User: The target is a DUF951 domain-containing protein from Chloroflexota: MQQPLHFALGDRLRMRKKHPCGSFDWEVVRIGADIGIVCERCGRRVLLPRSQVERRIKEILPRKVKTQDDFFKEE

The starting antibody Fv, numbered sequentially along each chain, is: VH: QVQLVQSEAEVKKPGSSVKVSCKASGGTFDKSTISWVRQAPGQGLEWMGGIINFFDATNYAQKFQGRVTITADKSTSTAYMELSSLRSEDTAVYYCARDSDGNRSYLFSPLAYWGQGTLVTVSS VL: DIQMTQSPSSLSASVGDRVTITCRASQSISSDLNWYQQKPGKAPKLLIYAASKLQSGVPSRFSGSGSGTDFTLTISSLQPEDFATYYCQQSWSLPWTFGQGTKVEIK

Modelled complex:
């Protein structure tokens, strides 16, 4: 590739299809040949090959700014 | 409670296809990931592939790529696995399995719920 | 593909024994390792997920440990209903892969 999307941990992805919980938005939590994402609303975790994630992204959203409280919370 | 009920055992000839169904009840089918795992007589477990239902995203083990098709019908909460060009070594029990629901899943696809298995026998 | 190798392939033990089964991954899988029990004629049953977390409804005599490449399932005091085949399975990368299984037989 070409010009592939560069994924980093903490990136936020808006998907083309809405999750049944009502959200379009997912956070990247694992990077590799497979990409792990978590639904921002309900916390559902899925692992997909990189190419399948790339086909399903509508847009990459600005990262959320974590507060000190957020920093010390477990994920 | 989540239950997975699979279609009945089948006897098939080499070169034909089989389509095994897996009807889910309990939990939320649309949020789930369904995997298909087979086990030949006296052998271990072998992951064939799976589907992430809300994405309609399928993944297959390389060994089965080109011969297996996994689909889901959300309106009936039923997943399907179709295996084509059957050979005698495809004789096995085929299981569907589902990950857990909910926010407490800390891993991708621990297979928390299993169907009863479907024996597919391929013989001439 | 990540290869999962279990040891031993089979063992015989008496009721009350401490049983240890190991699983080695061909590359690091962090803690993304699950353990299943399968009795003859039945579907597998999830025992341990995330290397060490006990699935709901599983007796506390079962425990798991390890990270990286080396993992262990322990049965602290073997019971008659524990004779079965045990499988490890990695969920670090696709395709998911299982170990070849460890058959536990009662002496």
């Amino acid at each position: 590739m070409q010009q592939p999307l560069h994924f980093a941990l903490g990136d936020r992805l808006r998907m083309r299809k809405k999750h049944p919980c009502g959200s379009f938005d997912w956070e990247v939590v694992r990077i590799g040949a497979d990409i792990g994402i978590v639904c921002e609303r309900c916390g559902r975790r899925v692992l997909l090959p990189r190419s399948q994630v790339e086909r399903r992204i509508k847009e990459i959203l600005p990262r959320k700014v974590k507060t000190q409280d957020d920093f010390f919370k477990e994920e | 409670q989540v239950q997975l009920v699979q279609s009945e055992a089948e006897v098939k000839k080499p070169g034909s296809s089989v389509k095994v169904s897996c009807k889910a009840s309990g939990g939320t089918f649309d949020k789930s990931t369904i995997s298909w795992v087979r086990q030949a007589p006296g052998q271990g477990l072998e992951w064939m592939g799976g589907i992430i239902n809300f994405f309609d995203a399928t993944n297959y083990a390389q060994k089965f790529q080109g011969r297996v098709t996994i689909t889901a019908d959300k309106s009936t909460s039923t997943a399907y696995m179709e295996l084509s060009s059957l050979r005698s070594e495809d004789t096995a029990v085929y299981y569907c399995a589902r990950d857990s629901d909910g926010n407490r899943s800390y891993l991708f696809s621990p297979l928390a719920y299993w169907g009863q298995g479907t024996l597919v026998t391929v013989s001439s | 593909d990540i290869q999962m190798t279990q040891s031993p392939s089979s063992l015989s033990a008496s009721v009350g024994d401490r049983v240890t089964i190991t699983c080695r991954a061909s590359q690091s899988i962090s803690s993304d390792l699950n353990w299943y029990q399968q009795k003859p004629g039945k579907a597998p049953k999830l025992l341990i997920y995330a290397a060490s977390k006990l699935q709901s409804g599983v007796p506390s005599r079962f425990s798991g440990s390890g990270s990286g490449t080396d993992f262990t399932l322990t049965i602290s005091s073997l019971q008659p209903e524990d004779f079965a085949t045990y499988y490890c399975q990695q969920s670090w990368s696709l395709p998911w892969t299982f170990g070849q299984g460890t058959k536990v037989e009662i002496k």

Expert: All structures and binding effects discussed here are computed predictions, not measurements.

User: Should heavy D30I, S32D and D99T go forward together in affinity maturation?

Expert: They are optional; predicted binding is about the same, so the starting design stays. In CDR-H1, I30 lies against target P20 as the aspartate does, and D32 makes no lasting contact. In CDR-H3, D99T gives up a salt bridge to target R44, but heavy D101 forms one instead, which may compensate. Heavy D56 also loses its salt bridge to target K17.

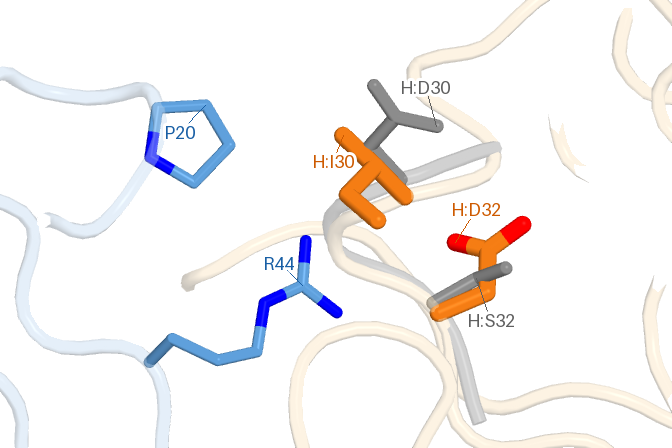
Heavy D30I and S32D near target P20 and R44, with old side chains gray, new ones orange and target residues blue. These views use one predicted model apiece and draw its polar contacts as dashes; the text counts only contacts that most of the models share.

User: If heavy K31D were built, would it beat the starting design?

Expert: Most likely, yes; it is predicted to bind better and becomes the best design so far. The lysine in CDR-H1 rests against target H19 and P20, with a backbone hydrogen bond to R44. Aspartate keeps the P20 contact, hydrogen-bonds to H19 and forms a salt bridge with R44. Swapping a positive charge for a negative one beside that arginine probably outweighs the loss of a backbone hydrogen bond between heavy S100 and target R44.

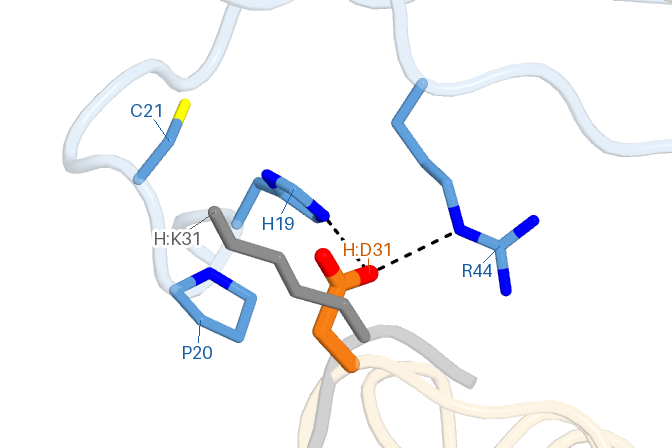
Heavy K31D with target H19, P20 and R44.

User: Heavy F54Y and F55L with light W92Q: keep or toss?

Expert: Toss; modelled binding is far worse. In CDR-H2, Y54 still meets target H19, P20 and W26 but loses R44 and V46. L55 holds on to target R56 but leaves the hydrophobic cluster of M15, W26, I37 and L48. In CDR-L3, Q92 keeps the backbone hydrogen bond to target R30 without the tryptophan's packing. Thinner packing is a plausible cause, though this round cannot assign it to one mutation.

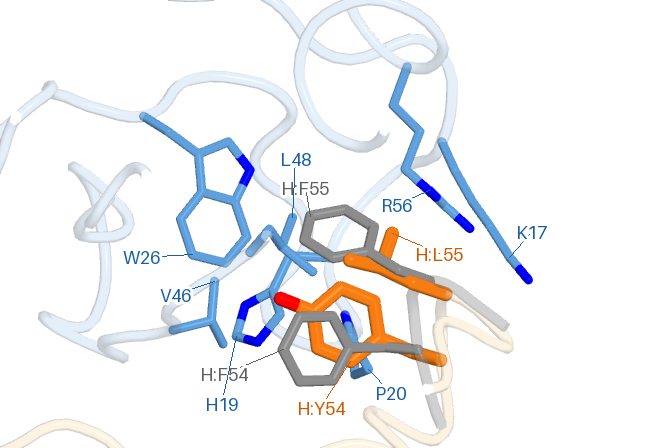
Heavy F54Y and F55L with target H19, P20, W26, V46, L48 and R56.

User: Does heavy D31S reduce binding?

Expert: Yes, it is predicted to, so D31 stays. Serine makes a backbone hydrogen bond to target R44, but the salt bridge, the hydrogen bond to H19 and the contact with P20 all disappear. Heavy F54 also trades target R44 and V46 for K17 and K18. Since aspartate beats both lysine and serine, its advantage seems to come from its own interactions, beyond simply removing a positive charge.

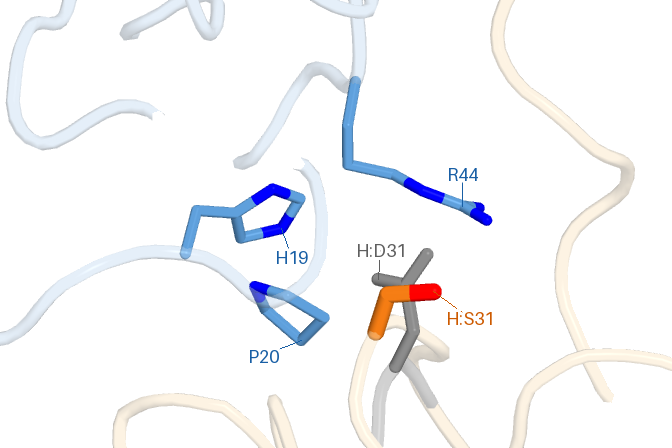
Heavy D31S with target H19, P20 and R44.

User: Should light D32W go forward?

Expert: No; in the predictions it undermines binding. This CDR-L1 aspartate forms a salt bridge with target R30, whereas tryptophan finds no stable contact. A new hydrogen bond between light S93 and target D34 apparently cannot make up for the missing charge pair.

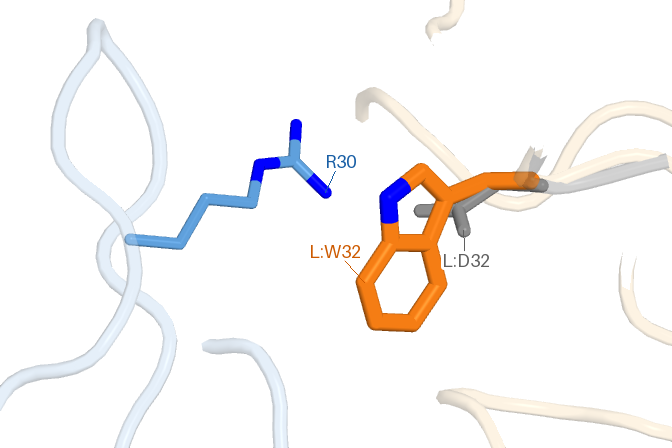
Light D32W with target R30.

User: Would a heavy N59L variant beat the best design so far?

Expert: Probably not; they are predicted to be even, and N59 stays. In CDR-H2, asparagine touches target P49 and hydrogen-bonds to Q52. Leucine keeps only the P49 contact, while heavy D31 gains packing against target H19 and R44. The hydrogen bond looks dispensable, or at least easily offset.

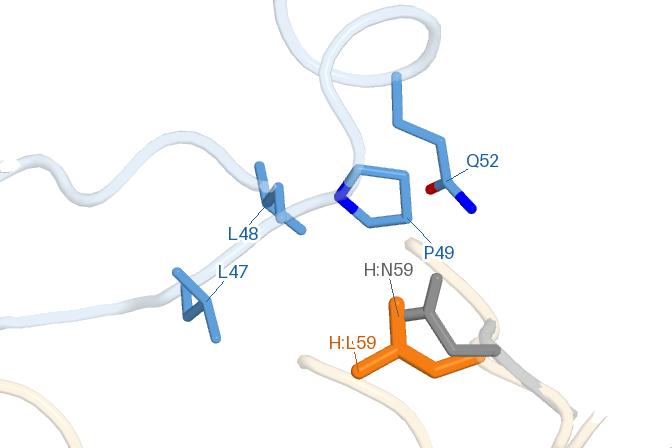
Heavy N59L with target L47, L48, P49 and Q52.

User: Heavy F54R and N59H with light S91V: keep or toss?

Expert: Toss; predicted binding falls sharply. Beforehand, heavy F54 nestles among target H19, P20, W26, R44 and V46, heavy N59 meets P49 and Q52, and light S91 in CDR-L3 grazes R30. The variant cannot be placed reliably on the target, so its contacts are unknown. A charged arginine may be ill suited to a largely nonpolar patch beside target R44, but the other mutations could contribute.

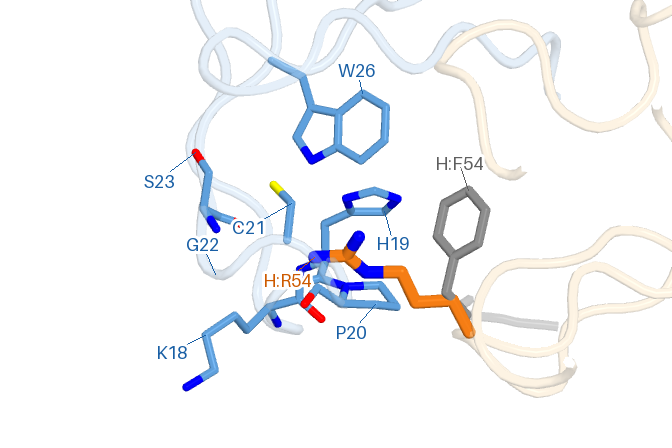
Heavy F54R, overlaid on the earlier design's pose, with target K18, H19, P20 and W26.

User: Does heavy F54N weaken binding?

Expert: Yes, modelled binding drops, so F54 stays. Asparagine still touches target H19 and P20 but no longer reaches W26, R44 or V46. This round isolates the position, and suggests that a small polar side chain cannot replace the phenyl ring's broad nonpolar surface.

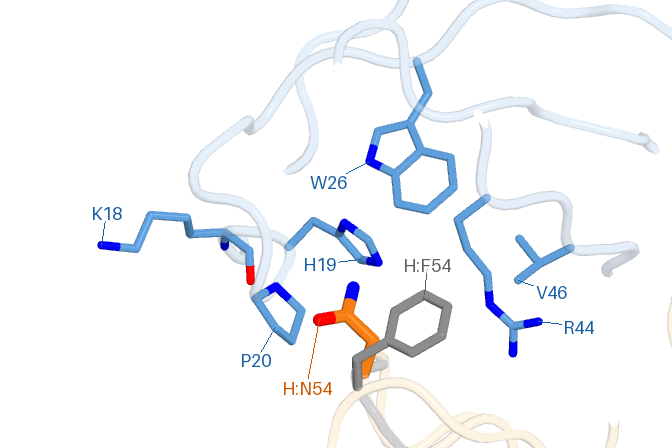
Heavy F54N with target H19, P20, W26, R44 and V46.

User: Does light W92R belong in affinity maturation?

Expert: It is optional; computed binding is essentially unchanged, and W92 stays. Like tryptophan, arginine lies along target R30 and makes a backbone hydrogen bond to it. It also brings two positive charges close together. The retained contacts, plus extra packing of heavy D31 against target H19 and R44, may explain why that is tolerated.

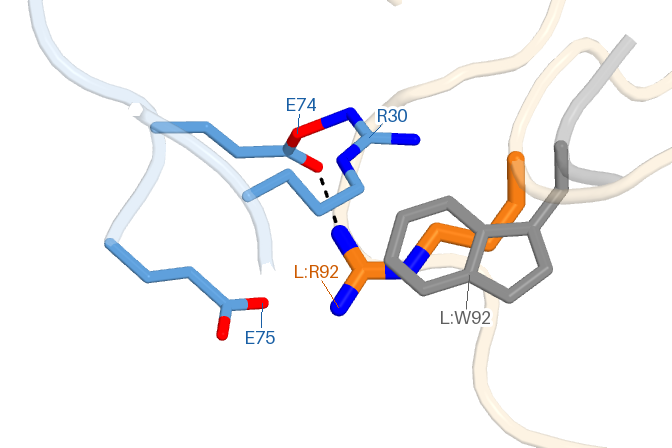
Light W92R with target R30, E74 and E75.

User: Assuming heavy F55M were built, would it outdo the best design so far?

Expert: Probably not; the prediction is a tie, so it is not carried forward. Methionine keeps the contacts with target L48 and R56, including the backbone hydrogen bond to R56, but loses M15, W26 and I37. Elsewhere, heavy D31 gains packing and light S93 hydrogen-bonds to target D34. An aromatic ring seems less necessary at heavy 55 than its many contacts suggest.

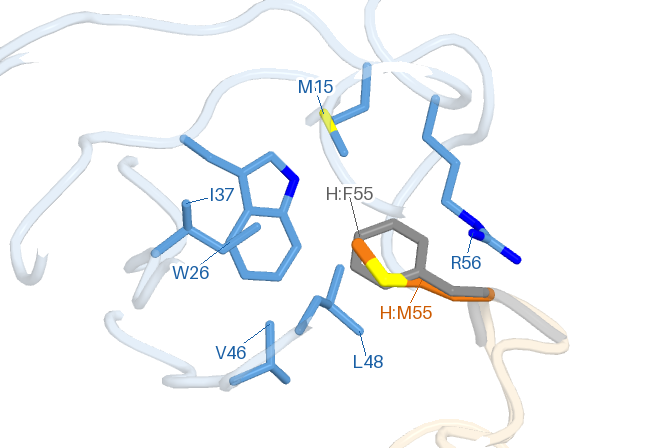
Heavy F55M with target M15, W26, I37, L48 and R56.

User: Heavy R104Y: keep or toss, binding-wise?

Expert: Either; predicted binding holds, and the design retains R104. This CDR-H3 arginine sits against target C42 and G43, while tyrosine sits against G43 and R44. It looks like an even exchange of contacts.

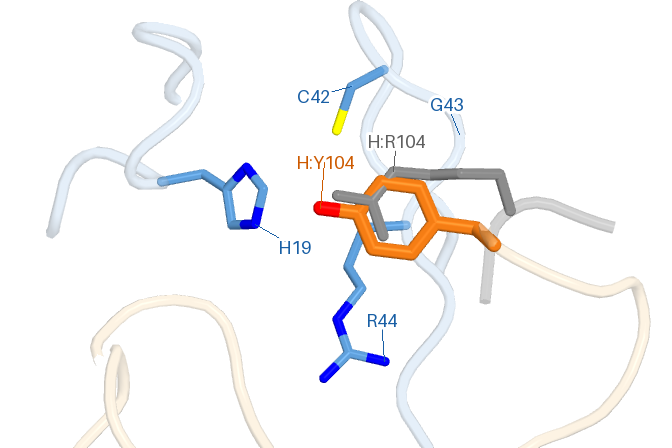
Heavy R104Y with target C42, G43 and R44.

User: Does heavy L107G reduce binding?

Expert: No, it is predicted to increase it, and the variant becomes the best design so far. The CDR-H3 leucine leans on target R30 and G36. Glycine gives up those contacts and makes a backbone hydrogen bond to R45, in a target strand. With no side chain and more backbone freedom, it may let the loop settle against that strand.

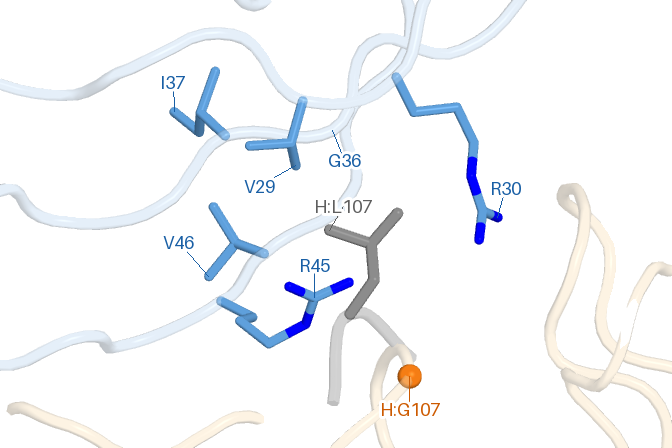
Heavy L107G with target R30, G36 and R45.

User: Should heavy T28N, N53V and F55L go forward together?

Expert: Yes; the set boosts predicted binding and gives the new best design so far. In CDR-H1, N28 just brushes target P20, where threonine has no lasting contact. Heavy 53 in CDR-H2 has none before or after. L55 keeps target L48 and R56 but loses M15, W26, I37 and V46. Elsewhere, heavy D30 gains contact with target P20, and heavy K74 comes near the like-charged target K17.

These contacts do not readily explain the gain, and no single mutation can be credited. F55L also appears in the much poorer variant with heavy F54Y and light W92Q, so a combination's result need not hold for each member.

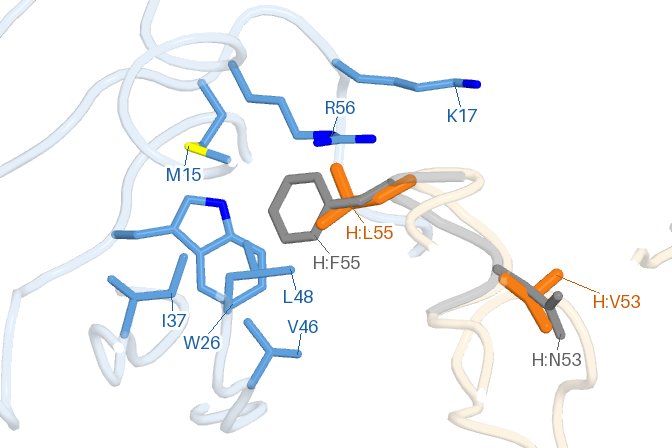
Heavy F55L and N53V with target M15, W26, I37, V46, L48 and R56.

User: If heavy T58A were built, would it bind better than that design?

Expert: Probably not; they are expected to be level, so T58 stays. Both residues make a backbone hydrogen bond from CDR-H2 to target Q52, which probably explains why the side chain matters little. Some contacts elsewhere lapse, including heavy D30 with target P20 and light S93 with target D34, at no evident cost.

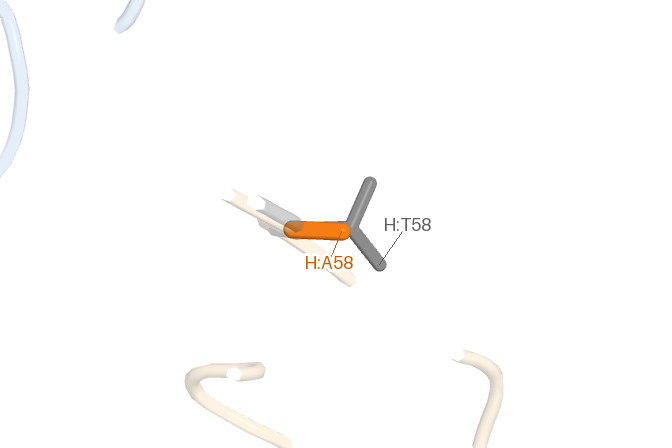
Heavy T58A, with no target residue near enough to be drawn.

User: Heavy G107Y: keep or toss?

Expert: Toss; modelled binding worsens. Tyrosine only skims target R45, and the backbone hydrogen bond is lost. Both leucine and tyrosine trail glycine here, consistent with a bulky side chain keeping the loop from that bond.

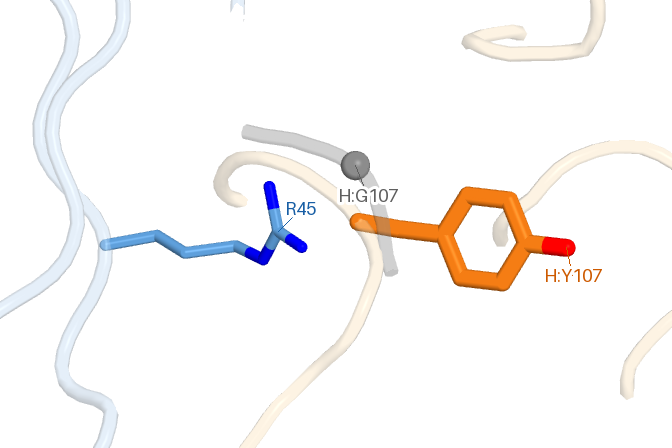
Heavy G107Y with target R45.

User: Which design is best overall?

Expert: The one carrying heavy T28N, K31D, N53V, F55L and L107G, with the light chain unchanged. It is predicted to bind far better than the start, and its interface is modelled with confidence: VH: QVQLVQSEAEVKKPGSSVKVSCKASGGNFDDSTISWVRQAPGQGLEWMGGIIVFLDATNYAQKFQGRVTITADKSTSTAYMELSSLRSEDTAVYYCARDSDGNRSYGFSPLAYWGQGTLVTVSS VL: DIQMTQSPSSLSASVGDRVTITCRASQSISSDLNWYQQKPGKAPKLLIYAASKLQSGVPSRFSGSGSGTDFTLTISSLQPEDFATYYCQQSWSLPWTFGQGTKVEIK

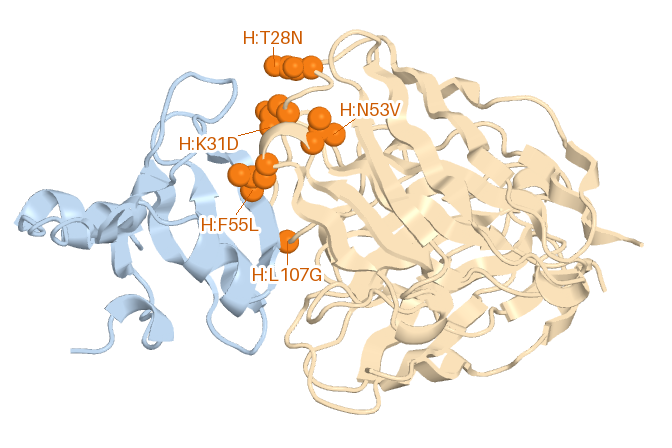
The final complex, with the target pale blue, the binder pale orange and side chains that differ from the start as orange spheres.

User: What does this target want from a binder?

Expert: The predictions favor acidic side chains facing its arginines: heavy D31 at target R44, and light D32 at target R30. Heavy D99 also pairs with R44, though heavy D101 may be able to stand in. They favor phenylalanine at heavy 54, against target H19, P20 and W26, and glycine at heavy 107 for the backbone hydrogen bond to target R45.

Heavy I52 and F108 and light L94 and W96 supply nonpolar contacts along target V46 to P49, though no round tests them. There is more latitude at heavy 55, where nonaromatic hydrophobic residues can serve, and at heavy 58, 59 and 104 and light 92, each of which tolerates a substitution on its own.

The predictions argue against giving up the aspartates at heavy 31 and light 32, putting a small polar residue at heavy 54, or adding bulk at heavy 107.